Designing a minibinder against a helix-turn-helix protein from Lentisphaerota

This site poses a problem of small side chains surrounded by long polar ones. On the target, an HTH cro/C1-type domain-containing protein from Lentisphaerota, a loop of Gly33, Ile34 and Gly35 leads into a helix bearing Leu36, Ala37, Ser38, Ala40, Arg41 and Asp44, with Gln25 and Lys26 nearby. A binder must fit this uneven surface and compensate any polar groups it takes away from water.

Target sequence: MNTEQALKEIGERVKRYRLNRNLSQKEVAERAGIGLASVARLEDGQGSTLANLIRVLTALDALDSLDTFLPVPSISPIQLAKLHGRERRKASKKS

Starting 64-residue binder: SIVEITEFKVDDDGIKVAVDENGNEYYIPKDKETGDYVLKDEDGEKVDNLSEETKERAKAYMNQ

A model of the two together, with the target as the first chain:
Amino acid sequence: MNTEQALKEIGERVKRYRLNRNLSQKEVAERAGIGLASVARLEDGQGSTLANLIRVLTALDALDSLDTFLPVPSISPIQLAKLHGRERRKASKKS
Amino acid sequence: SIVEITEFKVDDDGIKVAVDENGNEYYIPKDKETGDYVLKDEDGEKVDNLSEETKERAKAYMNQ
Repeated sequence: MNTEQALKEIGERVKRYRLNRNLSQKEVAERAGIGLASVARLEDGQGSTLANLIRVLTALDALDSLDTFLPVPSISPIQLAKLHGRERRKASKKS
Repeated sequence: SIVEITEFKVDDDGIKVAVDENGNEYYIPKDKETGDYVLKDEDGEKVDNLSEETKERAKAYMNQ
């Protein structure tokens, strides 16, 4: 699946969440505090800012989805050993 | 009745929209089947009652 297909799929899923809640695009836009055209564009598969997607998911009471698609990663045991238990703050130099 | 578009503008999110005489805003996607620009209402449905002049104005604006 490529980026365009993923954006189309996200837009279609957002539309389904909205219709299941019996909401217009305007009502979602009002709840999310964003423009009607931003909601319409998102549903059309043309993308959005990440902030606007989050606002829409919040307006749809669907923000739980973040826990599924981008869960908090565990730290690698190998990386933890290299860091002596300290958490990384930046990428390592590559040479 | 016919939807009368009085303005085309860029909204607060940077998206080109059409505005009617009552201040309602319309998203302007390209119709994949015809290749023409269409206006979508507050439910995301195509507006069927546009004059040909309005359609040409929308196309000109979107191609700027």

All structures here are computed, and every verdict on binding comes from assessing those models, with nothing measured. Each mutant carries substitutions in the binder and is compared with the template, the best design so far.

Changing tyrosine 27 to arginine likely disfavors complex formation, and strongly. From the binder's third strand, Tyr27 lies against the target's Ala37, Ala40, Arg41 and Asp44 and hydrogen-bonds to Asp44. The mutant cannot be placed reliably on the target. Arginine could pair with an aspartate, but it probably covers the alanines poorly and brings positive charge near the target's Arg41.

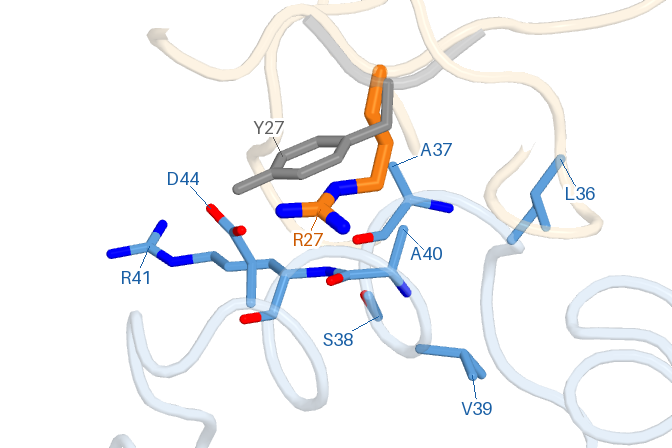
Tyrosine 27 to arginine, overlaid on the template's pose near target Ala37, Ala40, Arg41 and Asp44, with the old side chain gray, the new one orange and target residues blue. In every panel, a dashed line is a polar contact in that particular model; the discussion ignores those that don't recur across predictions.

Following isoleucine 15 to phenylalanine, the complex is predicted to be more stable. On the second strand, Ile15 rests on the target's Ala37 and Ser38, and Phe15 keeps both while reaching Arg41. The broad ring plausibly buries more of the helix surface. This mutant becomes the template.

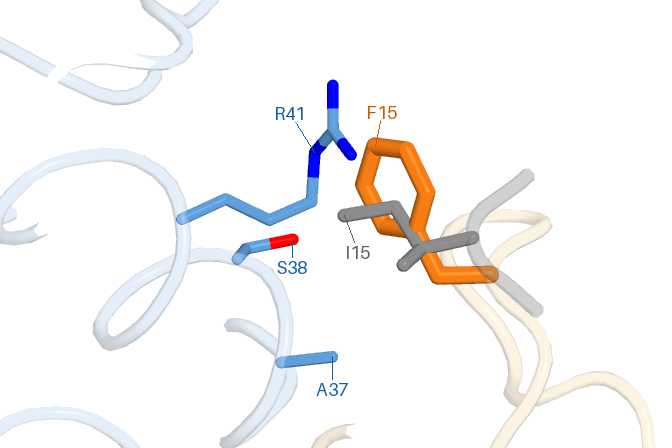
Isoleucine 15 to phenylalanine, with target Ala37, Ser38 and Arg41.

The next mutant combines aspartate 12 to glutamine, proline 29 to leucine and lysine 30 to isoleucine, and the predicted verdict is strongly destabilizing. Loop residue 12, previously unengaged, now hydrogen-bonds to the backbone of the target's Gly33 and lies against Ile34 and Gly35. Leu29, like the proline, only grazes the target's Asp44, and residue 30 stays out of contact. The binder's Tyr27 loses its hydrogen bond to Asp44, but the contacts do not fully explain so large a decline.

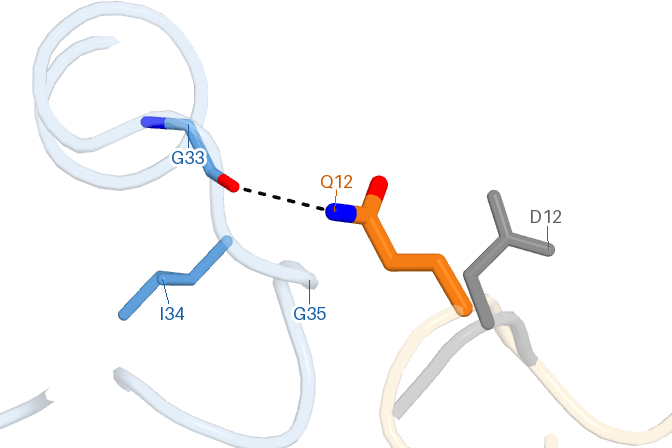
Aspartate 12 to glutamine, with target Gly33, Ile34 and Gly35.

Together, phenylalanine 15 to isoleucine, aspartate 43 to tyrosine and alanine 58 to valine likely disfavor complex formation. Tyr43 settles against the target's Ser24, Val58 makes no lasting contact, and the binder's Asp13 loses its hydrogen bond to the target's Gly35 backbone. Ile15 here touches the same residues as Phe15, including the target's Arg41, so the ring's advantage may lie in how fully it covers them.

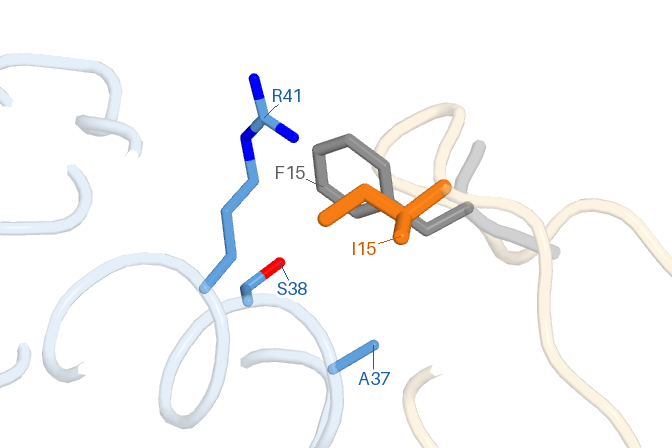
Phenylalanine 15 to isoleucine, with target Ala37, Ser38 and Arg41.

Following aspartate 13 to isoleucine, tyrosine 27 to serine and aspartate 41 to glutamate, the modelled complex is much less stable. No dependable binding arrangement emerges. In the template, the binder's Asp13 hydrogen-bonds to the target's Gly35 backbone and Ser38, which an isoleucine side chain cannot do, and serine is far too small to replace the tyrosine ring. Either loss could matter, while the binder's Asp41 only brushes the target's Gln25.

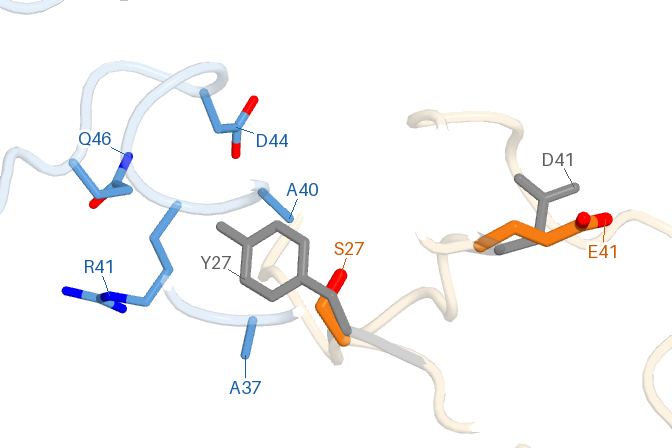
Tyrosine 27 to serine and aspartate 41 to glutamate, overlaid on the template's pose near target Ala37, Ala40, Arg41 and Asp44.

For isoleucine 2 to leucine, the computed verdict is about neutral. Neither side chain makes lasting contact with the target, and the template stays as it is.

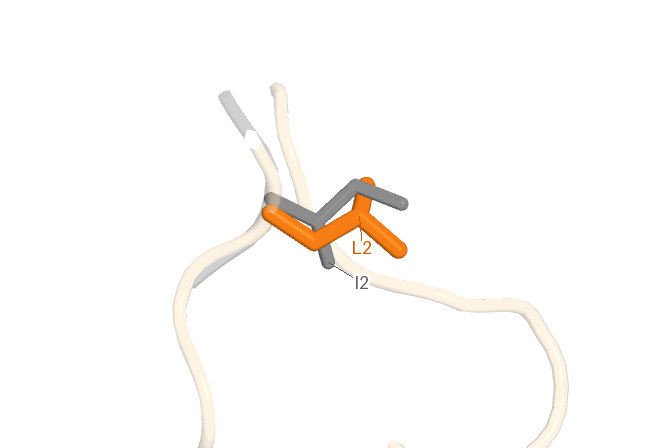
Isoleucine 2 to leucine, with no target residue close enough to draw.

Changing tyrosine 27 to alanine likely disfavors complex formation by a wide margin. The methyl group still meets the target's Ala37, but the contacts with Ala40, Arg41 and Asp44 disappear, hydrogen bond included. This lone substitution suggests that leaving that patch uncovered is costly.

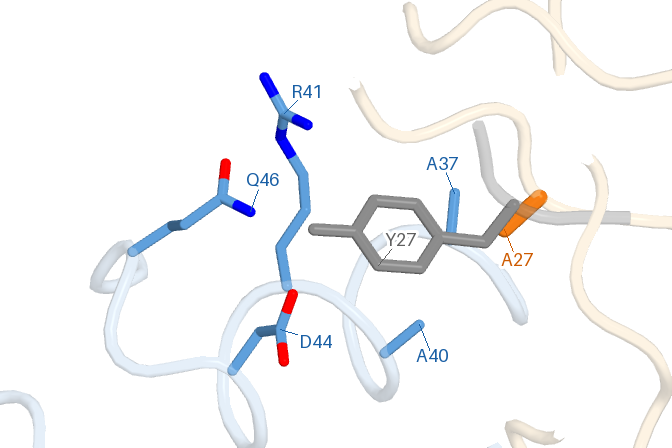
Tyrosine 27 to alanine, with target Ala37, Ala40, Arg41 and Asp44.

Following aspartate 13 to phenylalanine, lysine 40 to arginine and aspartate 43 to asparagine, the complex is expected to be far less stable. The model finds no convincing placement. Phenylalanine cannot supply the hydrogen bonds of Asp13, and arginine may alter the salt bridge from the binder's Lys40 to the target's Asp44. Residue 43 is peripheral in the template, but the blame cannot be apportioned.

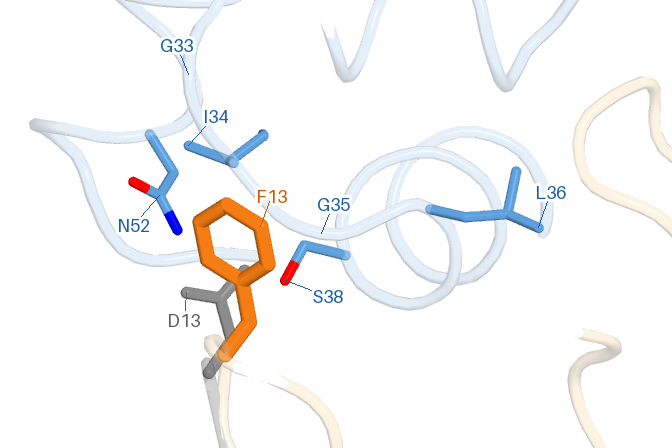
Aspartate 13 to phenylalanine, overlaid on the template's pose near target Gly33, Ile34, Gly35 and Ser38.

Another mutant carries tyrosine 27 to histidine, lysine 32 to methionine and lysine 40 to arginine, and is predicted to be strongly destabilizing for binding. Its position on the target is uncertain. Methionine removes a positive charge near the target's Lys8, which might be helpful, but histidine offers a smaller, more polar ring than tyrosine, and the salt bridge partner of the target's Asp44 also changes.

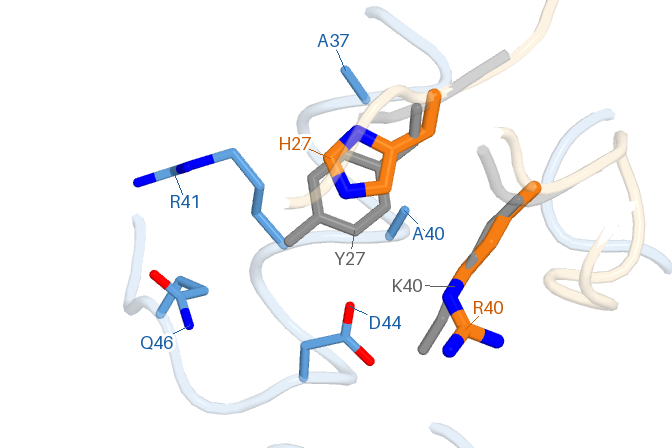
Tyrosine 27 to histidine and lysine 40 to arginine, with target Ala37, Ala40, Arg41 and Asp44.

Combining phenylalanine 15 to isoleucine, valine 19 to tyrosine and tyrosine 27 to alanine likely disfavors complex formation heavily. Ile15 keeps the ring's partners, Tyr19 does not engage, and Ala27 again reaches only the target's Ala37. The binder's Glu25 gains contact with the target's Leu36, apparently too little to offset the exposed patch.

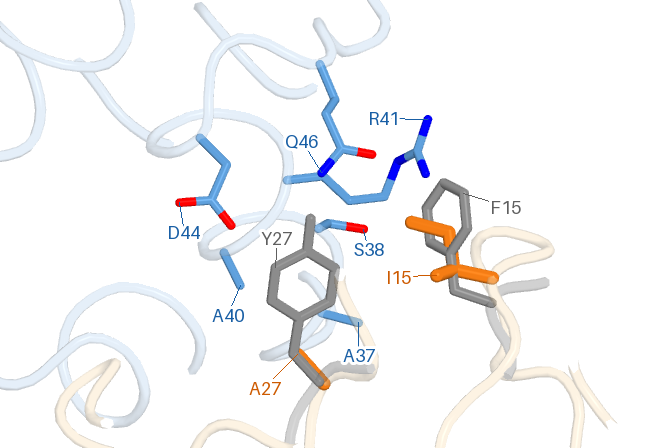
Tyrosine 27 to alanine and phenylalanine 15 to isoleucine, with target Ala37, Ser38, Ala40, Arg41 and Asp44.

Following glutamate 42 to valine, the predicted complex is much less stable. Glu42, in a binder loop, makes backbone-to-backbone hydrogen bonds with the target's Gln25 and Lys26, and also lies against Lys26 in a salt bridge. Val42 instead meets the target's Leu36 and Ala40, and the binder shifts: Phe15 leaves the target's Ala37 and Ser38 for Ser48, and Tyr27 slips off Ala37. The glutamate seems to hold the whole binder in register.

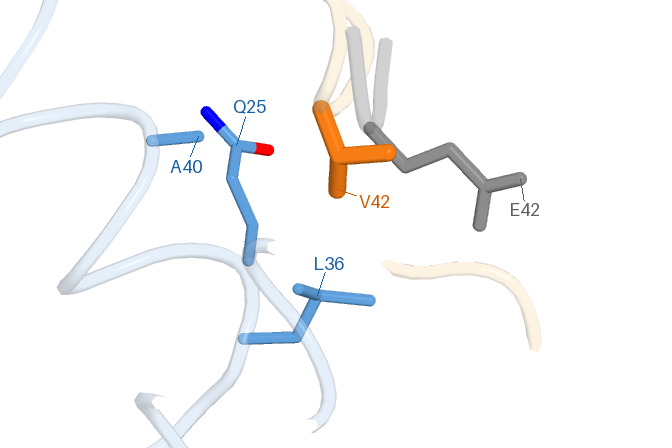
Glutamate 42 to valine, with the earlier binder overlaid on the new pose, near target Gln25, Leu36 and Ala40.

With phenylalanine 15 to isoleucine, tyrosine 27 to proline and leucine 50 to valine, the modelled verdict is destabilizing. Pro27 rests on the target's Leu36, Ala37 and Ala40 but gives up Arg41 and Asp44. Ile15 keeps the same partners, and residue 50 remains out of contact. The decline is milder than with alanine at 27, perhaps because proline preserves more nonpolar contact.

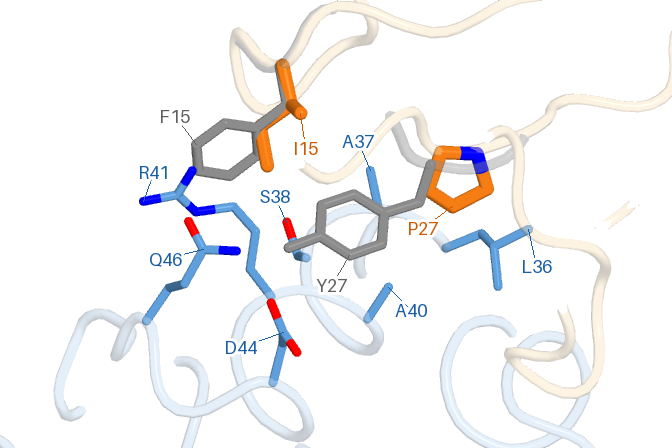
Tyrosine 27 to proline and phenylalanine 15 to isoleucine, with target Leu36, Ala37, Ser38, Ala40 and Arg41.

The set of phenylalanine 15 to tryptophan, tyrosine 27 to aspartate and proline 29 to lysine likely disfavors complex formation severely. No trustworthy pose results. Aspartate would put a negative charge near the target's alanines and Asp44, a plausible liability, though the bulkier Trp15 or the charged Lys29 may contribute.

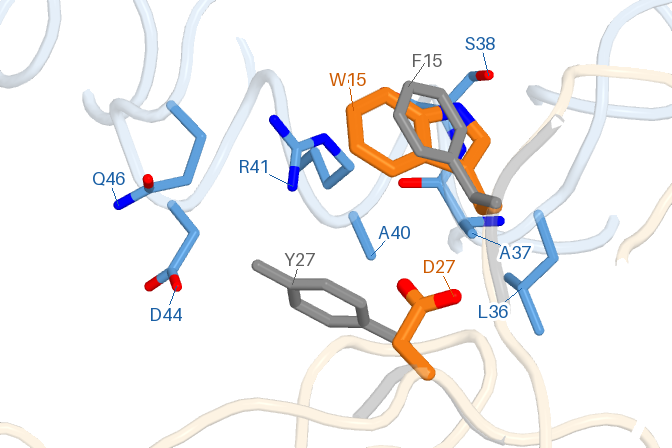
Tyrosine 27 to aspartate and phenylalanine 15 to tryptophan, overlaid on the template's pose near target Ala37, Ser38, Ala40, Arg41 and Asp44.

Following aspartate 12 to glutamine, asparagine 22 to aspartate and valine 38 to methionine, the complex is computed to be more stable. Gln12 again hydrogen-bonds to the target's Gly33 backbone and lies along Ile34 and Gly35, as suits a longer, neutral amide. Residues 22 and 38 make no lasting contact, and Tyr27 loses touch with the target's Ala37. Gln12 is the likeliest contributor, although it is not tested alone. All three substitutions pass into the template.

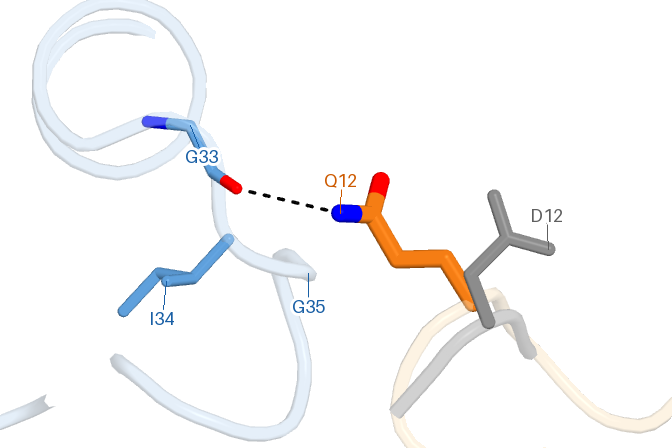
Aspartate 12 to glutamine, with target Gly33, Ile34 and Gly35.

The mutant with glutamine 12 to isoleucine, aspartate 13 to glutamine and phenylalanine 15 to tryptophan is predicted to be strongly destabilizing. Ile12 loses hold of the target's loop. Gln13 keeps the hydrogen bonds to the target's Gly35 and Ser38 and adds contact with Ile34, while Trp15 lies on Ala37 and Arg41 and hydrogen-bonds to Ser38. The loss at 12 is the most visible cost, but the contacts alone do not account for the size of the drop.

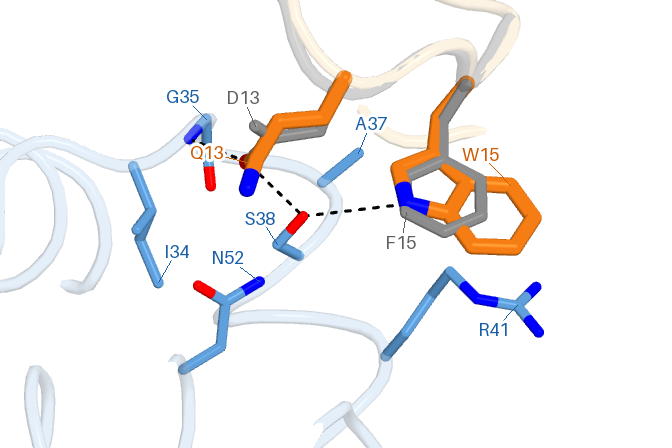
Aspartate 13 to glutamine and phenylalanine 15 to tryptophan, with target Ile34, Gly35, Ala37, Ser38 and Arg41.

Together, isoleucine 2 to leucine, tyrosine 27 to alanine and proline 29 to leucine likely favor complex formation. Ala27 touches only the target's Ala37, but Leu29, where proline merely grazed Asp44, now covers Ala40, Arg41 and Asp44. The binder's Glu25 gains the target's Leu36, its Gly44 loses a backbone hydrogen bond to the target's Gln25, and Leu2 stays out of contact. All three substitutions enter the template.

Both Ala27 and Leu29 appear separately in earlier mutants that fare badly. Here the small alanine probably makes room for leucine to take over the tyrosine's patch, although other differences between these mutants keep that an inference.

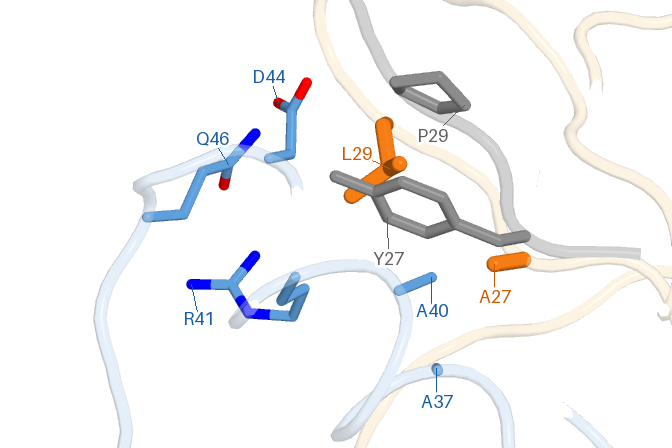
Tyrosine 27 to alanine and proline 29 to leucine, with target Ala37, Ala40, Arg41 and Asp44.

Following lysine 32 to methionine, the predicted complex is about equally stable. The like-charge pairing with the target's Lys8 disappears, Met32 brushes the target's Gln46, and the binder's Lys30 gains a backbone hydrogen bond to Gln46. The repulsion presumably costs little, and the template keeps Lys32.

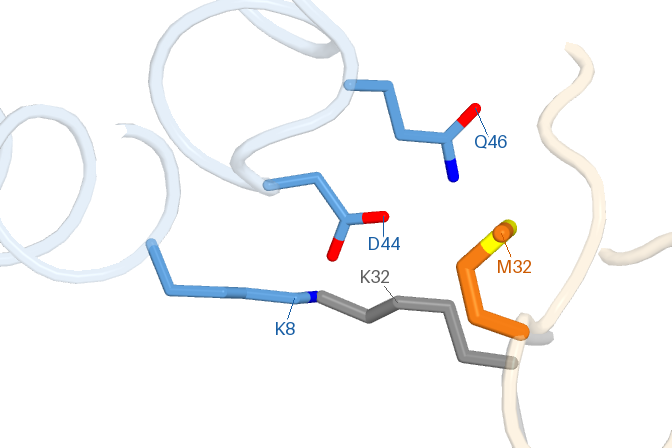
Lysine 32 to methionine, with target Lys8, Asp44 and Gln46.

For leucine 29 to asparagine, lysine 32 to arginine and glutamate 42 to aspartate, the computed verdict is strongly destabilizing. Asn29 only skims the target's Asp44 and Gln46, and Arg32 remains near the target's Lys8. The shorter Asp42 keeps the backbone hydrogen bonds but loses the salt bridge to the target's Lys26. The binder also lets go of the target's Leu36 while gaining contacts at Ser24 and Gln25. The uncovered patch and missing salt bridge are both plausible causes.

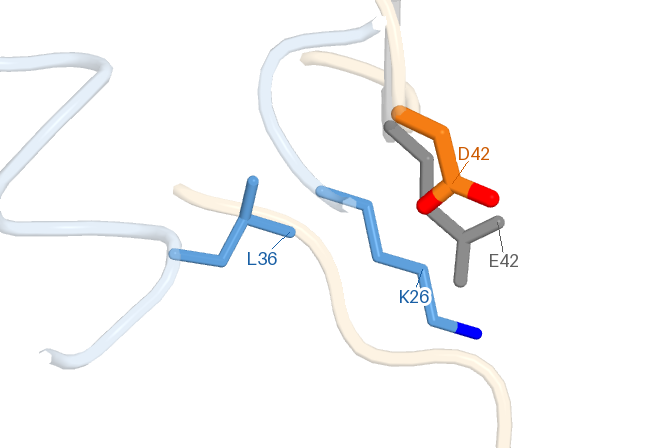
Glutamate 42 to aspartate, with target Lys26 and Leu36.

Combining phenylalanine 15 to glutamate, tyrosine 26 to aspartate and lysine 40 to glutamate likely disfavors complex formation greatly. The binder has no reliable placement. Glu15 trades the ring over the target's Ala37 for a charge, and Glu40 would turn the salt bridge with the target's Asp44 into repulsion. Tyr26 hardly meets the target's Leu36, though replacing it could disturb the binder's own fold.

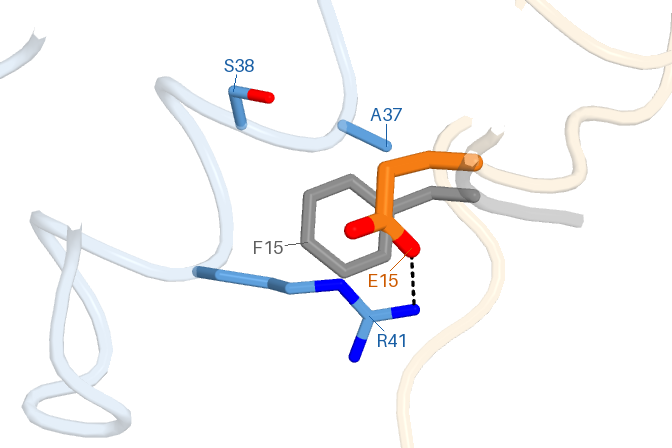
Phenylalanine 15 to glutamate, overlaid on the template's pose near target Ala37, Ser38 and Arg41.

The best design is therefore the last template, which differs from the start by Leu2, Gln12, Phe15, Asp22, Ala27, Leu29 and Met38. Its interface is modelled with confidence, and its predicted binding is far better than the starting binder's.

Final sequence: SLVEITEFKVDQDGFKVAVDEDGNEYAILKDKETGDYMLKDEDGEKVDNLSEETKERAKAYMNQ

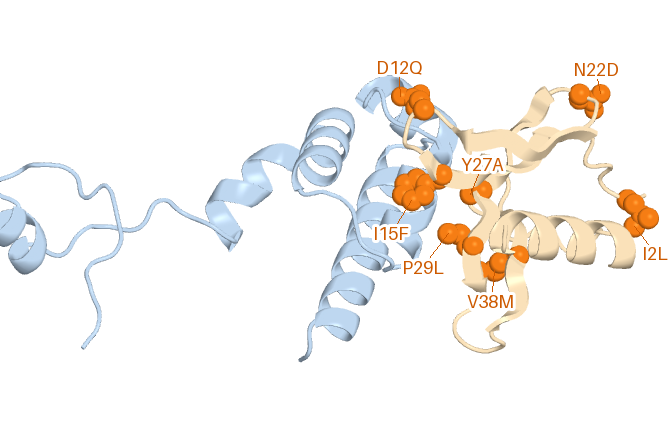
The final complex, with the target pale blue, the binder pale orange and side chains that differ from the start as orange spheres.

The predictions favor a binder that covers the target's helix and secures it with polar contacts. Phenylalanine at binder position 15 suits the target's Ala37, Ser38 and Arg41. The patch of Ala40, Arg41 and Asp44 wants a substantial, largely nonpolar side chain, either Tyr27 or, in the best design, Leu29 beside a small Ala27. Binder positions 12 and 13 favor hydrogen-bonding side chains, glutamine and aspartate, for the target's Gly33 to Gly35 loop and Ser38. Binder Glu42 supplies the charge and reach for the target's Lys26, and binder Lys40 pairs with the target's Asp44, though it is never changed alone.

The models argue against leaving the helix patch bare, putting a charge at binder position 27, or replacing Glu42 with valine. With less certainty, since the evidence comes from combined substitutions, they also discourage nonpolar side chains at 12 and 13, a shorter acid at 42, and negative charge at 15 or 40.